Student: What surface does this nanobody cover?

Tutor: A stretch of helices and a neighbouring strand on a putative quinol monooxygenase from Actinomycetota, offering both oily and charged side chains. Every structure and binding verdict here comes from computation, with nothing measured.

Student: These are the sequences, numbered sequentially rather than by an antibody scheme.

Target: MTFICSARWTTTPDARDRVLDALMSLAAASRQEPGNLAYVVHVSDEDPGVLQIFENYVDEAAFDAHVASEHFQRWAVREAIPLLVTRERAFSRSVDAV

Starting nanobody, our initial lead: QVQLVETGGGLVQPGGSLKLSCAASGSNGRIYAMGWYRQAPGKQRELVATMIRGRIIPSEDSVKGRFTISRDNAKNTVYLQMNSLKPEDTAVYYCNADIDQNGGTLYWGQGTQVTVSS

In silico complex, binder last:
């Protein structure tokens, strides 16, 4: 079983593109982490200001390493979070053998 | 429902000190992170300092060595000690918290005004 994070970042119309730019930089760096299996950014069809992320890690320790990383501090903590209305996360475990 | 309440803001002269407090109430969830951001007039909100699972993520160089974040886990409260205050520190200071209800939700406080003026 792998460790999955499903995230939902709610932005305002005037901040959405700047958040998305930061998120693209975060995604590129996150995919280089030894314990990252997937990092997929997608946009809600219902609300283009809602950015969604599917993250898959070998285990929870790999997710903890992601949160501690320089690229998370730079792109999530410093760049994106100040511009967010909110962020929701849900953790799960994979059931499929992929 | 979760509420974040900031206190300790006010008017202070350059070189002065303030200590901000932010208490989280209404949560049965684990607090993953608590921290401080600020927004000066006409500027974007920016990180001051945050604490994620006990690790401090430091602020920008402009506040380096002058501001200290600390946390009282028993009270679900984060503090920001601000020393050697400058007019450039004038802003609304927002607390935020990442509270785990199966992963976490980010909450913002309403903010507290800090004004540094002679």
């Amino acid at each position: 079983m792998t460790f999955i994070c499903s995230a939902r970042w709610t932005t305002t119309p005037d901040a959405r593109d700047r958040v998305l730019d930061a998120l693209m930089s975060l995604a590129a760096a996150s995919r280089q982490e030894p314990g990252n299996l997937a990092y997929v950014v997608h946009v809600s069809d219902e609300d283009p200001g809602v950015l969604q992320i599917f993250e898959n890690y070998v285990d929870e320790a790999a997710f903890d390493a992601h949160v501690a990383s320089e690229h998370f501090q730079r792109w999530a903590v410093r760049e994106a979070i100040p511009l967010l209305v909110t962020r929701e996360r849900a953790f799960s475990r994979s059931v499929d053998a992929v | 429902q979760v509420q974040l309440v900031e206190t300790g803001g006010g008017l202070v002269q350059p070189g002065g000190s303030l200590k901000l407090s932010c208490a989280a109430s209404g949560s049965n969830g684990r607090i993953y992170a608590m921290g401080w951001y600020r927004q000066a007039p006409g500027k974007q909100r920016e990180l001051v300092a945050t604490m994620i699972r006990g690790r401090i993520i430091p602020s920008e160089d402009s506040v380096k060595g002058r501001f200290t974040i600390s946390r009282d886990n028993a009270k679900n409260t984060v503090y920001l000690q601000m020393n050697s205050l400058k007019p450039e520190d004038t802003a609304v200071y927002y607390c935020n918290a990442d509270i785990d209800q199966n992963g976490g939700t980010l909450y913002w406080g309403q903010g507290t005004q800090v004004t540094v003026s002679s």

Does Asp98Leu/Leu106Ile in the nanobody compromise recognition of the target?

Tutor: Yes, predicted recognition suffers badly. In the lead, CDR3's Asp98 forms salt bridges with target Arg87 and Arg89, while Leu106 makes backbone hydrogen bonds to target Thr86 and Arg87. The variant cannot be placed reliably, so its contacts are unknown. Leucine cannot pair with arginine as an acid does, which plausibly matters.

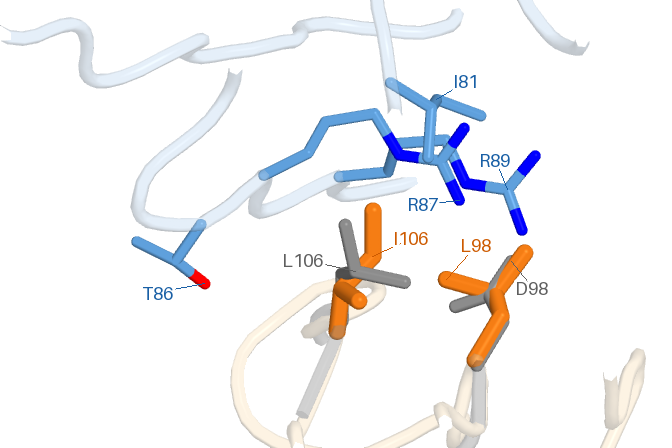
Asp98Leu/Leu106Ile laid onto the lead's pose near target Arg87 and Arg89, with old side chains gray, new ones orange and target residues blue. In every panel, a dashed line is a polar contact in that particular model; the description keeps to bonds found in a majority of the models.

Student: Would Gly103Trp/Thr105Arg lose grip?

Tutor: Yes, its modelled grip loosens. In CDR3, Gly103 only grazes the target strand and Thr105 rests against target Glu88. Trp103 lies against target Arg8 and Glu88 through Ala90, bonding to Arg89's backbone, and Arg105 forms a salt bridge with Glu88. These added contacts don't explain the decline.

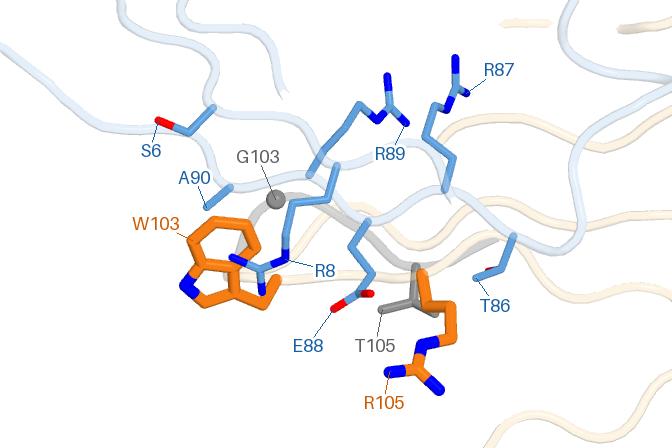
Gly103Trp/Thr105Arg near target Arg8, Glu88 and Arg89, with the old binder laid onto the new pose.

Student: Does Gly104Trp/Leu106Asp give the target a stronger partner than the current lead?

Tutor: No, the prediction is an equivalent one, so the lead stays. Trp104 keeps glycine's backbone bond to target Arg89 and leans on Arg89 and Phe91. Asp106 keeps the backbone bond to target Arg87 and adds a salt bridge there, but gives up Thr86. Gains and losses may cancel.

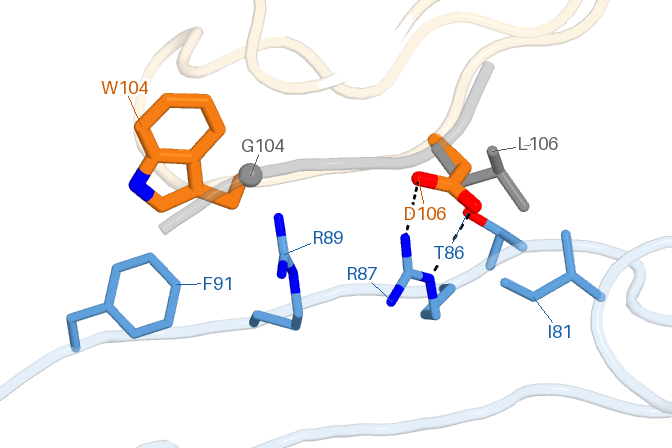
Gly104Trp/Leu106Asp beside target Thr86, Arg87, Arg89 and Phe91.

Student: Does Tyr32Trp/Arg53Gly/Arg55Thr/Leu106Phe retain less affinity?

Tutor: Yes, less is predicted. In CDR1, Tyr32 only brushes target Phe91, whereas Trp32 reaches Val67, Phe72 and Arg89. But CDR2 loses Arg53's salt bridge to target Asp64 and Arg55's contact with Ala68. Phe106 gains target Ile81 as the nanobody's Trp108 loses it, and the hydrogen bond to Thr86 goes. No single mutation can be blamed.

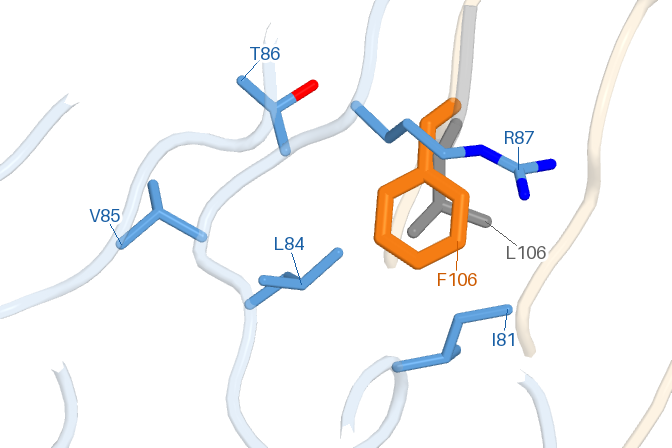
Leu106Phe beside target Ile81, Thr86 and Arg87.

Student: Does Ile57Val/Pro58Asp/Gly104Trp/Leu106Glu compromise recognition?

Tutor: Yes, severely, by prediction. In CDR2, the shorter Val57 keeps target Gln73 but loses Val77, while Asp58 preserves a backbone bond to Arg78. Trp104 touches target Arg89 and Phe91, and Glu106 pairs with Arg87, but both lose their backbone bonds to the strand. Framework contacts with target Ile81 and Pro82 also thin out. A new charge pair seemingly cannot repay all that.

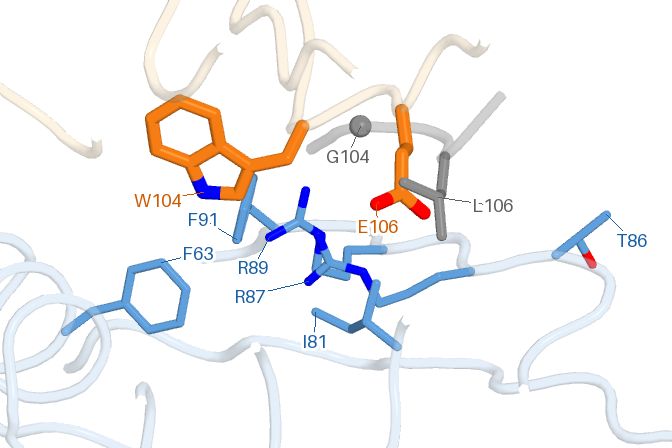
Gly104Trp/Leu106Glu near target Arg87, Arg89 and Phe91.

Student: Would Ile57Pro/Asp98Glu/Thr105Val/Leu106Phe lose grip?

Tutor: Yes, a looser grip is expected. Glu98 still pairs with target Arg87 and Arg89, and Phe106 keeps leucine's backbone bonds while adding Ile81. However, Pro57 loses target Val77, which the nanobody's Thr50 picks up, and Val105 leaves Glu88. Contacts with target Ala68, Pro82 and Leu83 also slip. These scattered losses may add up.

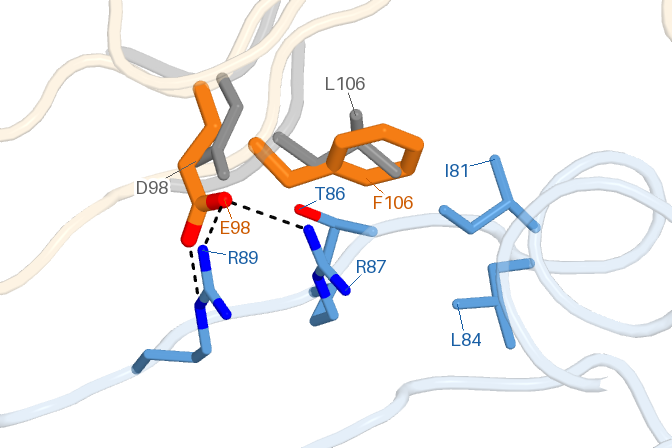
Asp98Glu/Leu106Phe beside target Ile81, Arg87 and Arg89.

Student: Does Tyr32Ala/Leu106Lys make a stronger partner?

Tutor: No, a far weaker one is predicted, with no dependable placement. Tyr32 has little target contact to lose, but Leu106 lies against target Thr86 and Arg87. Lysine there might repel that arginine, though an effect of alanine on CDR1 cannot be excluded.

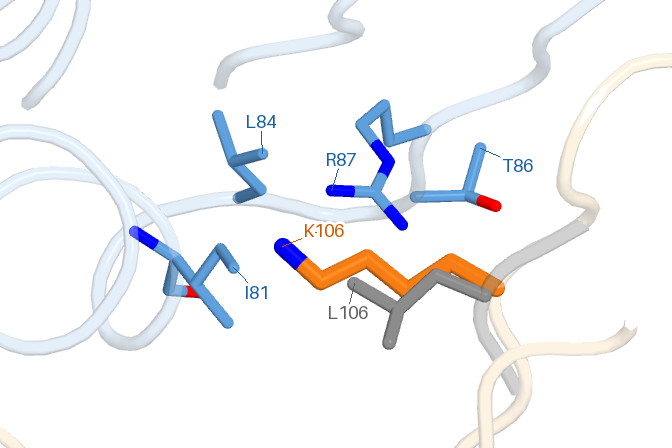
Leu106Lys laid onto the lead's pose near target Thr86 and Arg87.

Student: Does Tyr32Ile/Gln101Ser/Gly104Lys/Thr105Ser retain less affinity?

Tutor: No, it holds more predicted affinity and becomes the current lead. Where Thr105 simply rests on target Glu88, Ser105 hydrogen-bonds with Arg87's backbone and with the Arg87 and Arg89 side chains. The backbone bond to Arg89 passes from binder position 104 to Gly103, and Leu106 gains target Ile81 and Leu84. Ile32, Ser101 and Lys104 only skim the target. CDR3 seems to fit the strand better, outweighing lost contacts at target Val77 and Val85, but the mutations share the credit.

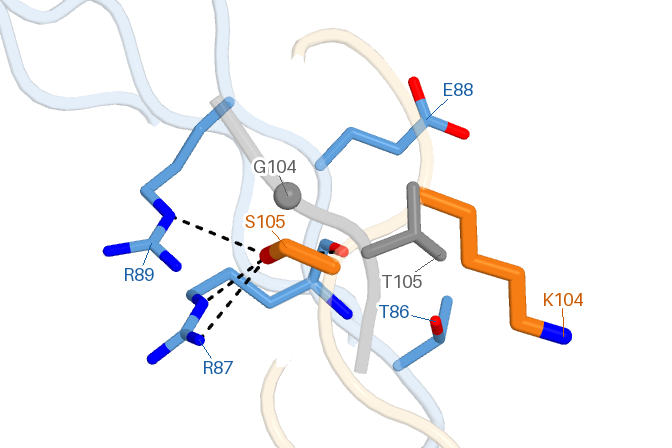
Gly104Lys/Thr105Ser along target Thr86, Arg87, Glu88 and Arg89.

Student: Does Ala33Leu/Asp100Met compromise recognition?

Tutor: No, modelled recognition improves, and this becomes the lead. Asp100 hardly reaches target Phe91, while Met100 settles against Phe3, Glu60, Phe63 and Phe91. A flexible, oily chain suits those rings, and removing an acid near target Glu60 may also help. Leu33 lightly meets target Phe72 and Val77, which alanine doesn't. In CDR1, Arg30 gains salt bridges to target Glu60 and Asp64, and Ile32 reaches Val67, although some framework contacts fade.

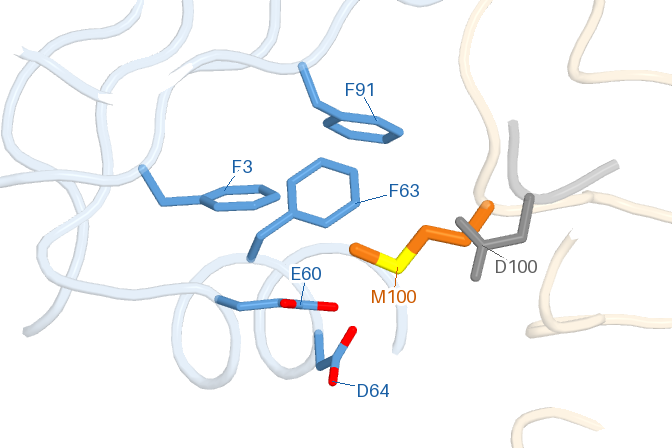
Asp100Met among target Phe3, Glu60, Phe63 and Phe91.

Student: Would Arg53Asn/Lys104Arg/Ser105Trp/Leu106Pro lose grip?

Tutor: Yes, its computed grip loosens greatly. Trp105 loses serine's hydrogen bonds to target Arg87, Pro106 leaves Ile81 and Arg87, and Asn53 lets go of Asp64. Arg104 gains a salt bridge to target Glu88, apparently too little compensation. A bulky ring followed by proline, which lacks a backbone NH, probably spoils the pairing with the strand.

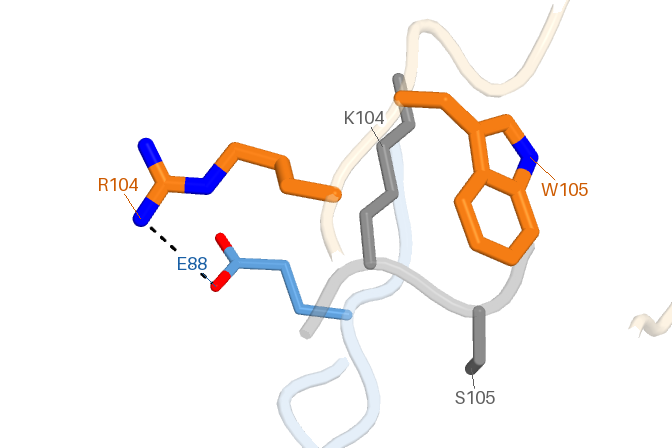
Lys104Arg/Ser105Trp near target Glu88, with the old binder laid onto the new pose.

Student: Does Arg30Ile/Arg53Ser/Gly103Arg/Lys104Arg make a stronger partner?

Tutor: No, a much weaker one in the model, and the pose shifts. Ile30 and Ser53 abandon the salt bridges to target Glu60 and Asp64. The backbone bond to target Arg89 moves from position 103 to Arg104, whose positive charge now sits close to Arg89's. Leaving the acids unpaired while crowding like charges is a likely cause.

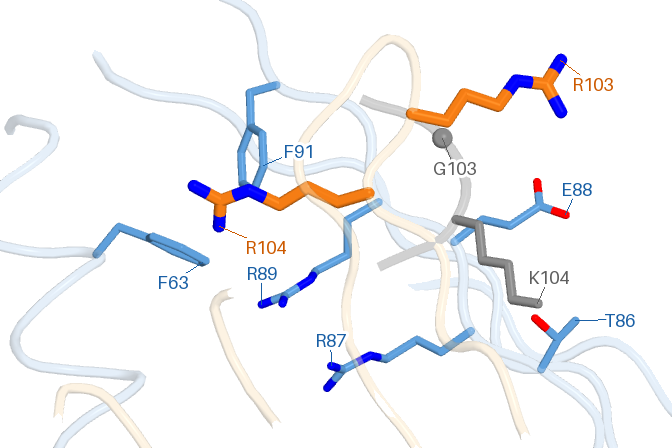
Gly103Arg/Lys104Arg near target Glu88, Arg89 and Phe91.

Student: Does Ile52Val/Arg53Gly/Ile56Pro/Ile99Val retain less affinity?

Tutor: No, more is predicted, making it the new lead. Val52 keeps isoleucine's contact with target Ala68, position 56 stays off the target, and position 99 still just brushes Arg89. Gly53 gives up the salt bridge to target Asp64, which Ile32 now touches, and Met100 loses Phe3. The contacts don't explain the gain, though glycine and proline might favor a suitable CDR2 shape. Arg53 appears dispensable here, perhaps because Arg30 also pairs with target Asp64.

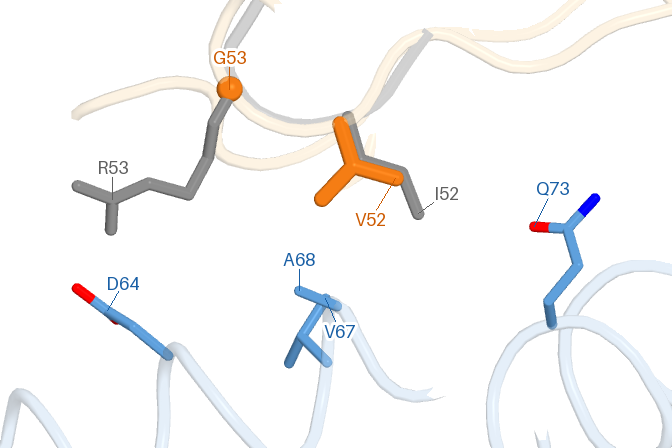
Ile52Val/Arg53Gly near target Asp64 and Ala68.

Student: Does Asp98Pro/Asn102Ala compromise recognition?

Tutor: Yes, predicted recognition falls sharply. Pro98 touches target Ile81 and makes a backbone bond to Arg87, but the salt bridges with Arg87 and Arg89 disappear. Ala102 loses asparagine's hydrogen bond to target Phe91's backbone, and Arg30 releases Asp64. New oily contacts with target Val67, Phe72 and Val77 seem a poor substitute for those polar links.

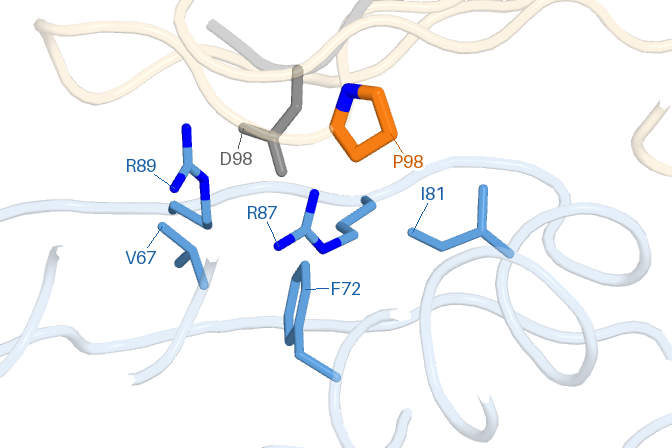
Asp98Pro beside target Ile81, Arg87 and Arg89.

Student: Would Met100Lys/Ser105Thr lose grip?

Tutor: No, its expected grip is about the same, so the lead stands. Like methionine, Lys100 lies along target Glu60, Phe63 and Phe91, and its charged tip adds salt bridges to Glu60 and Asp64. But Arg30 loses target Glu60 and Ile32 loses Asp64, suggesting a mere exchange of partners. Thr105 retains a hydroxyl and most of serine's bonding to target Arg87.

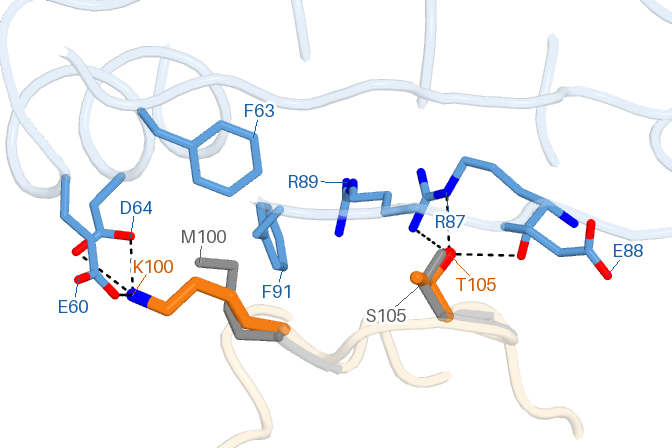
Met100Lys/Ser105Thr with target Glu60, Phe63, Asp64, Arg87 and Phe91.

Student: Does Thr50Arg/Asp98Tyr/Gly103Ser/Ser105Asp make a stronger partner?

Tutor: No, the prediction is far weaker and yields no trustworthy pose. In the lead, Thr50 hydrogen-bonds to target Gln73, while Asp98, Gly103 and Ser105 hold target Arg87 and Arg89. Changing them together obscures the cause, but removing the acid at binder position 98 again accompanies a large drop.

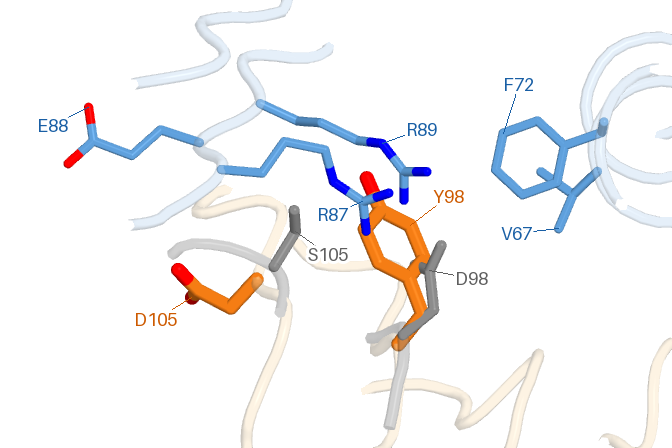
Asp98Tyr/Ser105Asp laid onto the lead's pose near target Arg87 and Arg89.

Student: Does Ile32Leu/Gly53Leu/Val99Ile/Lys104Arg retain less affinity?

Tutor: No, predicted affinity is roughly unchanged, and the lead is kept. Leu32 stays on target Val67 and trades Asp64 for Phe63, while Leu53 reaches Asp64 where glycine has no contact. Ile99 and Arg104 remain as peripheral as their predecessors. These mostly conservative swaps seem tolerated, though new contacts from Val52 to target Val67 and Met100 to Phe3 bring no net gain.

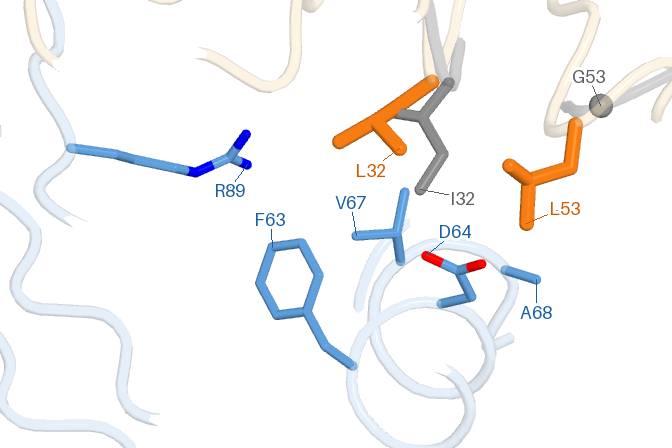
Ile32Leu/Gly53Leu near target Phe63, Asp64 and Val67.

Student: Which design comes out best overall?

Tutor: The lead carrying Tyr32Ile/Gln101Ser/Gly104Lys/Thr105Ser, Ala33Leu/Asp100Met and Ile52Val/Arg53Gly/Ile56Pro/Ile99Val. It is predicted to bind far better than the start, with a confidently modelled interface.

Its sequence: QVQLVETGGGLVQPGGSLKLSCAASGSNGRIILMGWYRQAPGKQRELVATMVGGRPIPSEDSVKGRFTISRDNAKNTVYLQMNSLKPEDTAVYYCNADVMSNGKSLYWGQGTQVTVSS

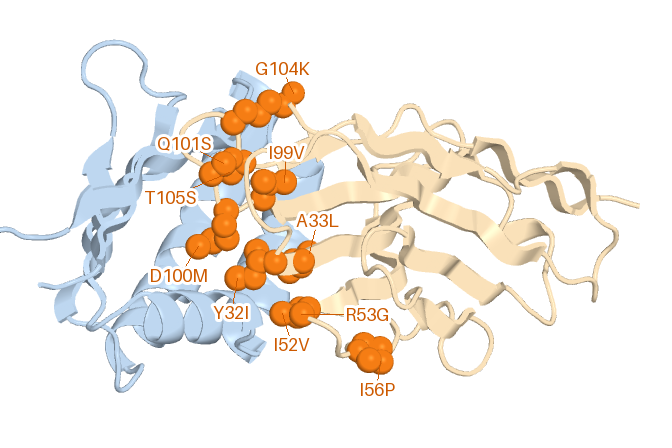
The whole final complex, target pale blue and nanobody pale orange, with side chains differing from the start as orange spheres.

Student: So what does this target want from a binder?

Tutor: The predictions favor a CDR3 fitted closely to the target's strand. That means an acid at binder position 98 facing target Arg87 and Arg89, a small hydroxyl side chain at 105, Gly103 bonding to Arg89's backbone and Asn102 to Phe91's. At binder position 100, they favor a long, flexible chain, methionine or lysine, against target Phe63 and Phe91, with binder Arg30 meeting target Glu60 and Asp64.

Along the helices, the favored design sets oily Ile32, Val52, Leu47 and Leu106 against target Val67, Ala68, Val77 and Ile81 respectively, with Trp108 also on Ile81. Binder Thr50 hydrogen-bonds to target Gln73, and binder Glu60 pairs with target Arg78.

The predictions argue against removing the acid at 98, putting bulky side chains at 103 or 105, placing proline or lysine at 106, and trading backbone hydrogen bonds for an extra salt bridge. Since every step combines mutations, each of these preferences remains an inference.